# Side-chain swaps in a nanobody against a sigma-70 region 2 domain

The surface covered by this nanobody is helical and largely nonpolar, with an acidic patch to one side. It belongs to the target, an RNA polymerase sigma-70 region 2 domain-containing protein from Eubacteriales. Nothing here is measured in a laboratory: every structure and every outcome is a computed prediction.

Target sequence: MLAFYLSLIDSPEARTKFENIYYSYRSVMFHSANQVLHNAHDAEDIVADSFLAVINILDAIDSTDEDKHGI

Starting nanobody: QVQLVESGGGLVQPGGSLRLSCAASGSIFSVRFSGWYRQAPGKQRELVAHIKSSGSTNYADSVKGRFTISRDNAKNTVYLQMNSLKPEDTAVYYCNEMGIVSLEDLGDLGGFLVSWGQGTQVTVSS

Predicted complex (target, then binder):
């Protein structure tokens, strides 16, 4: 799954940031969702949907602001 | 930090209708899931309905055709329209949301948050 998500990200900097988020949060996201859903398949679906949303947020941050000096 | 506040509960006669609202306040970037659950005295909390970010909905069999979940993202509010209410629908109704709240916090306690409201009482009685 991580390799799939990274294939959607062009920037090396964004790939590194996403990889850190993925390892920090995948387990917490799954357990938090499963506490509500009590269904591992449904919890995995929410986790996948959430990481796709993270990719879109990272892409929006990279494309904001004329100023490319920041991170 | 996200606070969910339910409203619209109350006492209604069998066959009546109620519309529950759950308003979210705080910093939610992206809501991935919204749901309504209910708990009657002496029973476990059960799913009533949920709606995913895609717009896909799911309902408990006991409420299909009578209840409708919807979400207004501009108002950060999820609704449960409850029609043809029965005494068996009597319960405390809780809203739940899961979403991404901050990328900066993803490394600490979580930019992914699961939140519950305080609950609103629905009583269906003649």
């Amino acid at each position: 799954m991580l390799a799939f998500y990274l294939s959607l990200i062009d920037s090396p900097e964004a790939r590194t940031k996403f990889e850190n988020i993925y390892y920090s949060y995948r387990s917490v996201m799954f357990h938090s969702a499963n506490q509500v859903l009590h269904n591992a398949h449904d919890a995995e679906d929410i986790v996948a949907d959430s990481f796709l949303a993270v990719i879109n947020i990272l892409d929006a941050i990279d494309s904001t602001d004329e100023d490319k000096h920041g991170i | 930090q996200v606070q969910l506040v339910e409203s619209g509960g109350g006492l209604v006669q069998p066959g009546g209708s109620l519309r529950l609202s759950c308003a979210a306040s705080g910093s939610i970037f992206s809501v991935r899931f919204s749901g309504w659950y209910r708990q009657a005295p002496g029973k476990q909390r059960e799913l009533v309905a949920h709606i995913k970010s895609s717009g896909s909905t799911n309902y408990a069999d006991s409420v299909k055709g009578r209840f409708t979940i919807s979400r207004d993202n501009a108002k950060n509010t999820v609704y449960l329209q409850m029609n043809s209410l029965k005494p068996e629908d009597t319960a405390v109704y809780y809203c739940n949301e899961m979403g991404i709240v901050s990328l900066e916090d993803l490394g600490d306690l979580g930019g992914f948050l699961v939140s519950w409201g305080q609950g609103t009482q629905v009583t269906v009685s003649s």

Residues are numbered sequentially along each chain, not by an antibody scheme. All swaps are in the binder. Each variant is made from, and compared with, the running best, initially the starting nanobody.

## 1. Phe33→Leu and Lys52→Arg

Phe33 in CDR1 rests against target Leu37 and Ile46, while Lys52 in CDR2 touches Ile46 and forms a salt bridge with Asp45. Predicted affinity is essentially unchanged, and neither swap is kept. Leucine retains the nonpolar contacts, and arginine keeps the salt bridge but leaves Ile46. The swaps may each be neutral, or may cancel.

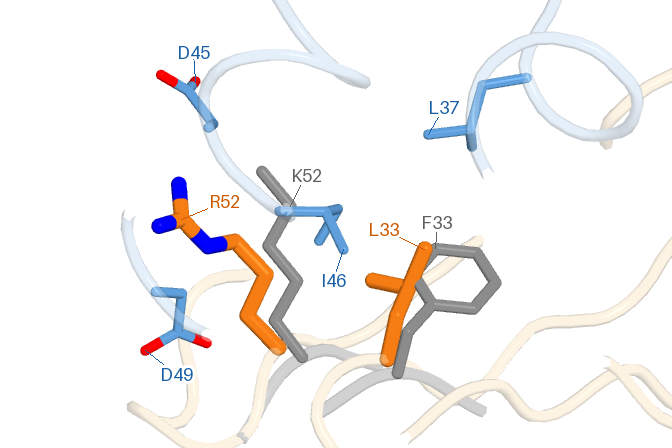
Phe33→Leu and Lys52→Arg near target Leu37, Asp45, Ile46 and Asp49, with old side chains gray, new ones orange and target residues blue. Dashes in these pictures mark polar contacts in a single prediction; some don't hold up in repeat predictions, and the text doesn't count them.

## 2. Lys52→Arg and Ser102→Leu

Lys52 meets target Asp45 and Ile46; Ser102 in CDR3 has no lasting contact. The pair is computed to be neutral and is dropped. Arg52 bridges to Asp45 and Asp49, but binder Arg32 and Ser53 lose their bonds to Asp49, so one interaction may simply replace others. Leu102 finds no steady partner.

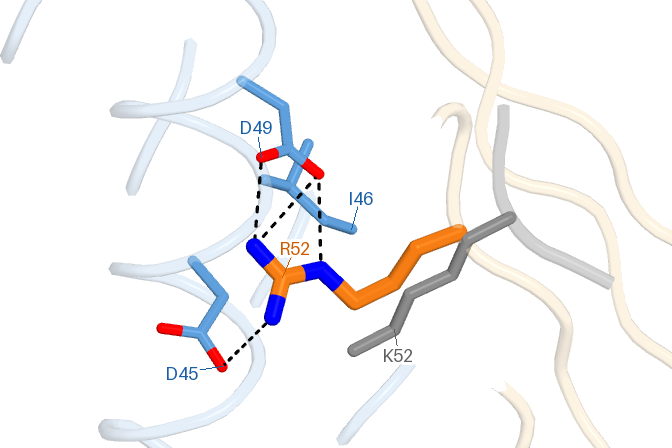
Lys52→Arg beside target Asp45, Ile46 and Asp49.

## 3. Ile100→Pro

Ile100 in CDR3 lies against target Ser50. The variant is much less likely to bind, by the model, and is discarded. Proline still touches Ser50, but in CDR1, Phe29 leaves target Ile57 and Arg32 leaves Asp49 and Ser50. Proline restricts the backbone, which may disturb how these loops sit together.

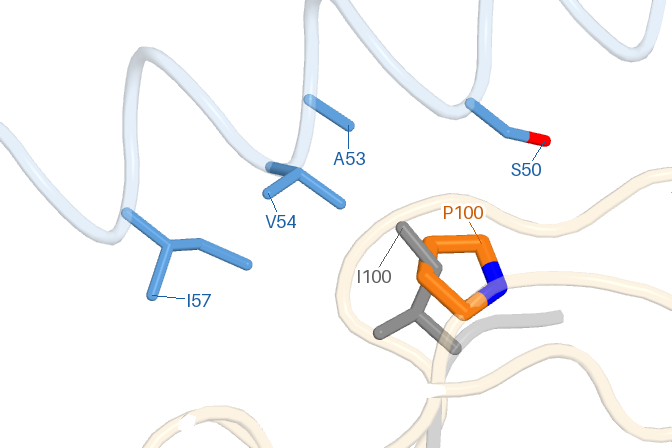
Ile100→Pro with target Ser50, Ala53, Val54 and Ile57.

## 4. Leu103→Met

Leu103 in CDR3 contacts target Ile57. Predicted affinity is lower with methionine, so leucine stays. Met103 reaches Val54 as well as Ile57, yet binder Phe29 loses Ile57 and Arg32 loses its salt bridge. The extra reach appears not to repay what CDR1 gives up.

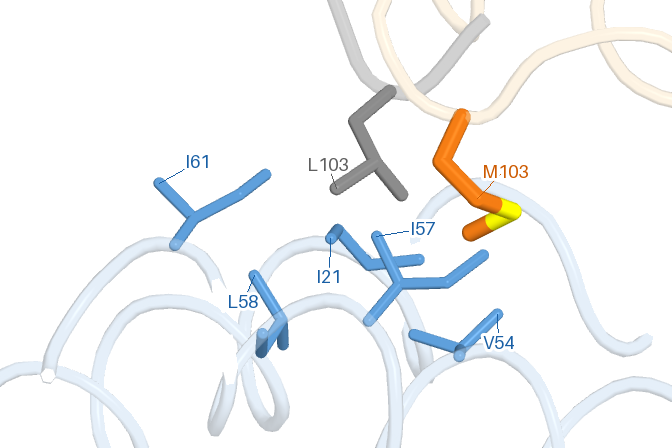
Leu103→Met with target Ile21, Val54, Ile57, Leu58 and Ile61.

## 5. Phe33→Leu

The Phe33 ring sits on target Leu37 and Ile46. Made alone, this swap is computed to be favorable and gives the new running best. Leucine keeps both partners, while binder Ser53 loses its hydrogen bond to Asp49. The contacts do not explain the gain, though a smaller aliphatic group may fit more comfortably. In hindsight, Arg52 probably offset this benefit in variant 1.

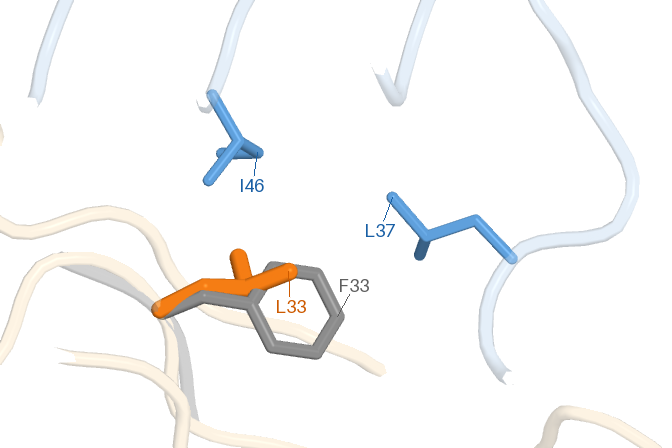
Phe33→Leu against target Leu37 and Ile46.

## 6. Lys52→Ala

In the running best, Lys52 leans on target Ile46. Predicted affinity is far lower, and lysine is retained. Alanine makes no steady contact. The likely cost is the loss of both a long side chain and a positive charge beside the acidic patch, features that arginine preserves.

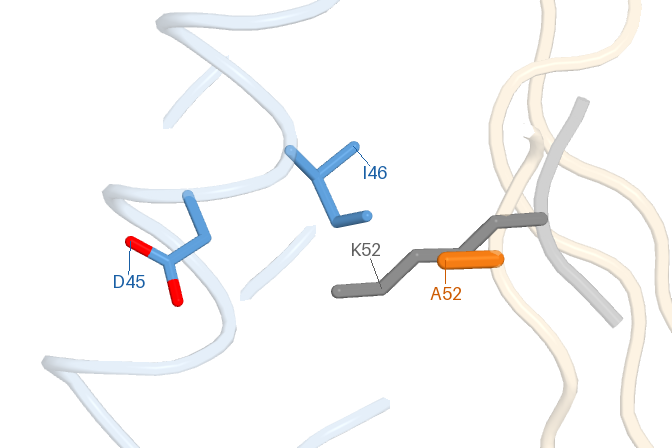
Lys52→Ala near target Asp45 and Ile46.

## 7. Arg32→Tyr

Arg32 in CDR1 forms a salt bridge with target Asp49 and touches Ser50 and Ala53. The swap is computed to be strongly unfavorable and is rejected. The model cannot place the binder reliably, so new contacts are unknown. Losing the charge pair is a plausible cause, perhaps compounded by the rigid ring.

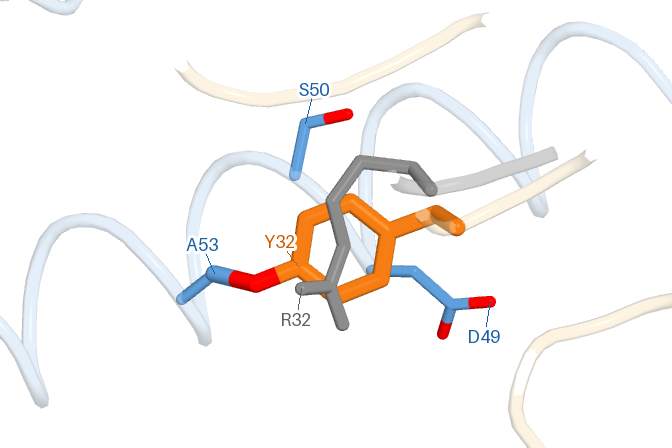
Arg32→Tyr with target Asp49, Ser50 and Ala53.

## 8. Leu103→Tyr and Phe112→His

In CDR3, Leu103 touches target Ile57, and Phe112 covers Met29 and Ser50. By the model, this variant is far less likely to bind, and it is set aside. Tyr103 contacts Ile61 instead, His112 has no steady partner, and binder Leu109 loses a backbone hydrogen bond to Tyr25. Polar histidine may suit the surface around Met29 poorly, but either swap could be responsible.

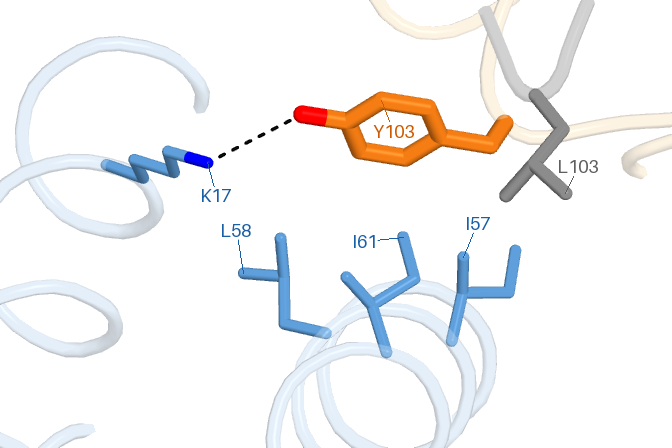
Leu103→Tyr with target Lys17, Ile57, Leu58 and Ile61.

## 9. Arg32→Gln

Arg32 pairs with target Asp49 and lies along Ser50 and Ala53. With glutamine, predicted affinity is lower, so arginine remains. Gln32 touches Asp49 and Ser50 but cannot form a salt bridge. Both neutral replacements cost something, suggesting that charge matters in this pose; flexible glutamine may be easier to accommodate than tyrosine.

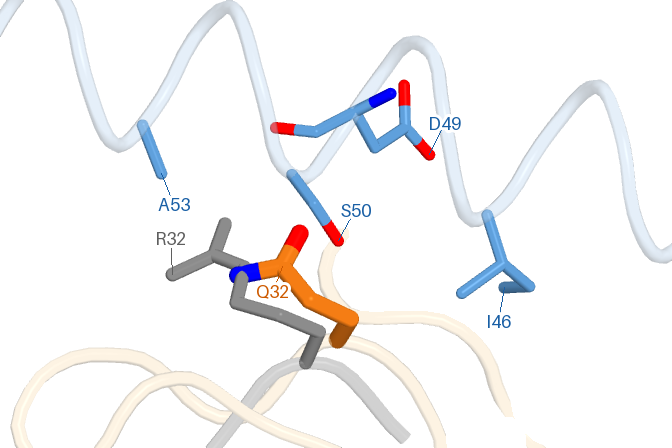
Arg32→Gln with target Ile46, Asp49, Ser50 and Ala53.

## 10. Ser30→Trp

Ser30 in CDR1 only grazes target Ala53. Tryptophan is computed to be highly unfavorable and is not carried forward. It spreads over Ala53, Val54 and Ile57, but the binder shifts, parting Phe29 from Ile57 and Arg32 from Asp49 and Ser50. The ring seems too large to fit without displacing its neighbors.

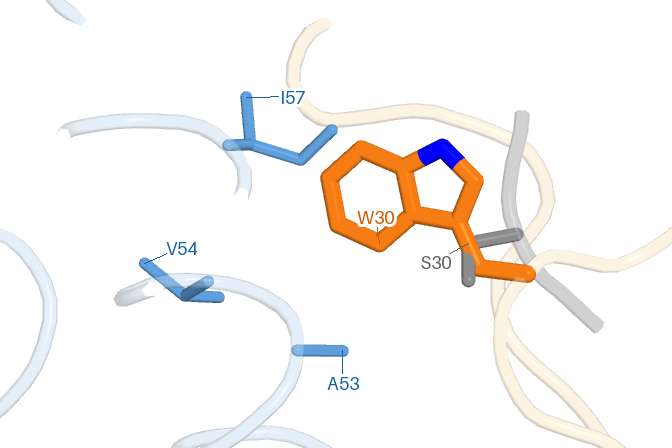
Ser30→Trp against target Ala53, Val54 and Ile57.

## 11. Arg32→Tyr and Gly110→Asp

Arg32 contacts target Asp49, Ser50 and Ala53, and Gly110 in CDR3 makes a backbone hydrogen bond to Tyr25. Predicted affinity is much lower, leaving the running best unchanged. Again, no dependable arrangement of the complex emerges. Tyr32 alone has a similar effect, so little can be inferred about Asp110.

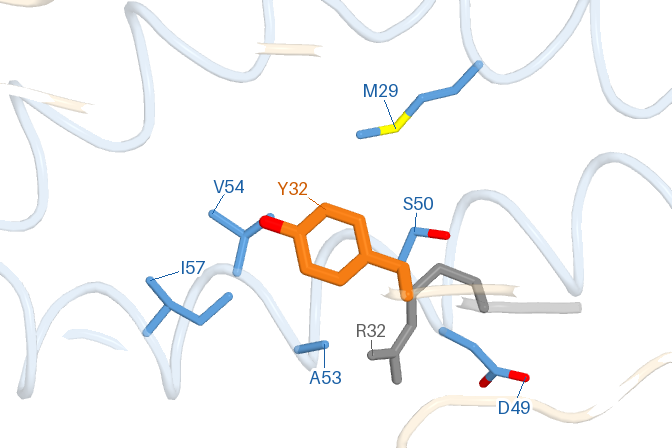
Arg32→Tyr with target Met29, Asp49, Ser50, Ala53, Val54 and Ile57.

## 12. Ile100→Met

Ile100 now rests on target Ala53 and Ile57. The methionine variant is less likely to bind, by the model, and is dropped. Met100 touches Ser50 and Val54 instead, and binder Asn96 loses Val36. A longer, more flexible side chain may hold this part of the loop less securely.

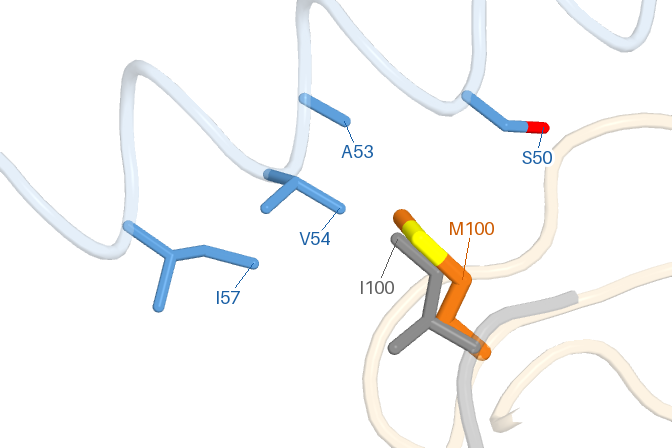
Ile100→Met with target Ser50, Ala53, Val54 and Ile57.

## 13. Asn96→Ser

Asn96, at the base of CDR3, contacts target Val36. Shortening it is computed to be unfavorable, so asparagine stays. Serine scarcely reaches Val36, and binder Met98 loses Leu37, suggesting looser packing at this end of the interface.

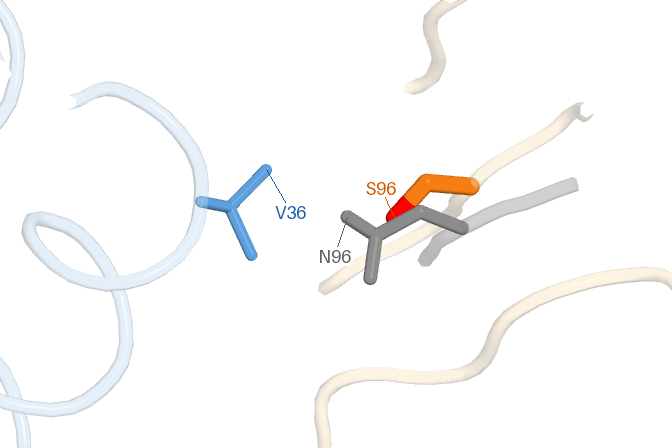
Asn96→Ser beside target Val36.

## 14. Ser102→Leu and Gly110→Gln

Ser102 has no regular target partner, while Gly110 bonds to target Tyr25 through its backbone. Predicted affinity is higher, and both swaps join Leu33 in the running best. Leu102 now contacts Ile57, which binder Phe29 and Leu103 vacate, and Gln110 preserves the backbone bond. Leucine suits that nonpolar partner, but it makes no such contact in variant 2, and neither swap is isolated here.

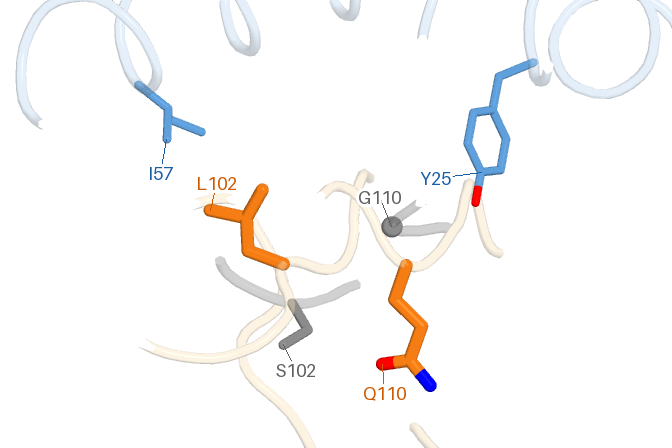
Ser102→Leu and Gly110→Gln with target Tyr25 and Ile57.

## 15. Ile100→Pro

In this background, Ile100 touches target Ala53 and Val54. The proline variant is more likely to bind, by the model, and becomes the running best. Pro100 sits on Ser50, and binder Arg32 again leaves Asp49 and Ser50. This time, binder Val31 gains Asp49 and Ala53, and His50 forms a hydrogen bond to target Asp42. The reversal from variant 3 suggests that the intervening swaps let the loops accommodate a stiffer backbone.

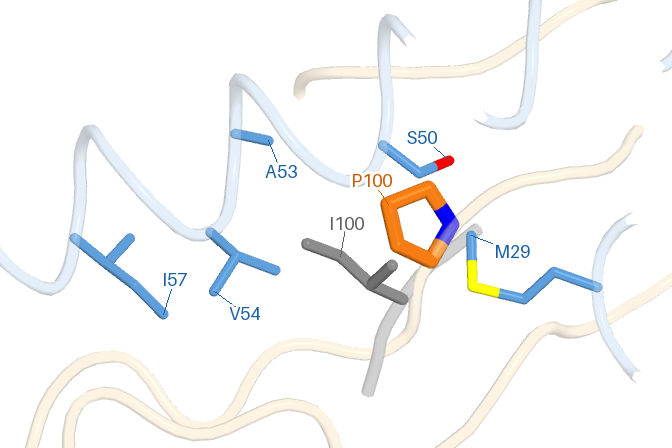
Ile100→Pro with target Met29, Ser50, Ala53, Val54 and Ile57.

## 16. Met98→Thr and Leu109→Met

Both positions lie in CDR3. Met98 spans target Ala33, Val36, Leu37 and Ile46; Leu109 contacts Ile21, Tyr25 and Val54. The pair is computed to be strongly unfavorable and is discarded. Thr98 merely brushes Val36 and Ile46, while Met109 trades Val54 for Met29 and keeps the backbone bond to Tyr25. Binder Lys52 also loses a salt bridge to Asp49. Short, polar threonine probably leaves a nonpolar patch underfilled, although the swaps are not tested separately.

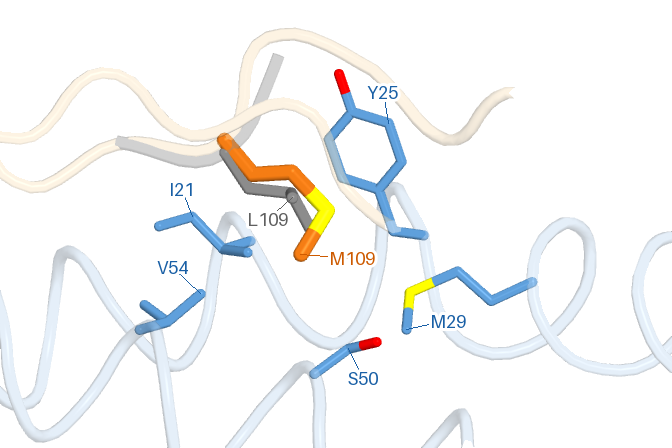
Leu109→Met with target Ile21, Tyr25, Met29, Ser50 and Val54.

## 17. Gln110→Ala

Gln110 makes a backbone hydrogen bond to target Tyr25. Predicted affinity stays about the same, and glutamine is retained. Alanine makes the same bond, so the glutamine side chain appears dispensable. The gain in variant 14 may therefore come from Leu102, from replacing a flexible glycine, or from both.

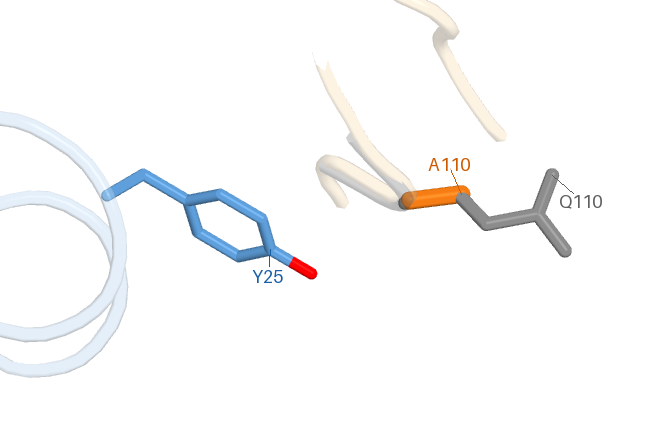
Gln110→Ala beside target Tyr25.

## The final design and what the target favors

The overall best is variant 15, carrying Phe33→Leu, Ile100→Pro, Ser102→Leu and Gly110→Gln. Its predicted affinity is far higher than at the start, and its interface is modelled with confidence.

Final nanobody: QVQLVESGGGLVQPGGSLRLSCAASGSIFSVRLSGWYRQAPGKQRELVAHIKSSGSTNYADSVKGRFTISRDNAKNTVYLQMNSLKPEDTAVYYCNEMGPVLLEDLGDLQGFLVSWGQGTQVTVSS

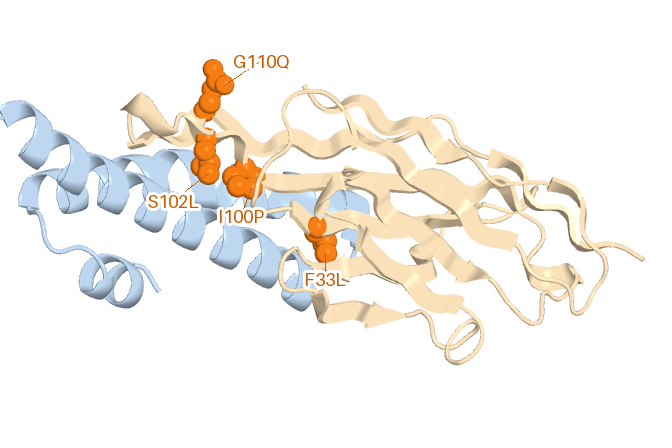
The whole final complex, with the target pale blue, the binder pale orange and side chains that differ from the start as orange spheres.

The predictions favor well-fitted nonpolar side chains across most of this surface. Binder Leu33 and Met98 cover target Leu37 and Ile46, with framework Tyr37 and Trp116 on Val36. Phe112 lies over target Met29, Ser32, Ala33 and Ile46, Leu109 over Ile21, Tyr25 and Val54, and Leu102 on Ile57. The CDR3 backbone supplies hydrogen bonds to target Lys17 and Tyr25, and at position 110 alanine serves about as well as glutamine.

At the acidic patch, the predictions favor a long, positive side chain at binder position 52, where lysine finally pairs with target Asp45 and Asp49, while His50 bonds to Asp42. Arg32 matters in the earlier pose, although its salt bridge is absent from the final one.

The predictions argue against bulky rings at binder positions 30 and 32, shortening Lys52 or Asn96, and methionine at 100 or 103. Small or polar replacements for Met98 and Phe112 are also suspect, on evidence from paired swaps only. Proline at 100 is favored only once the other retained swaps are in place.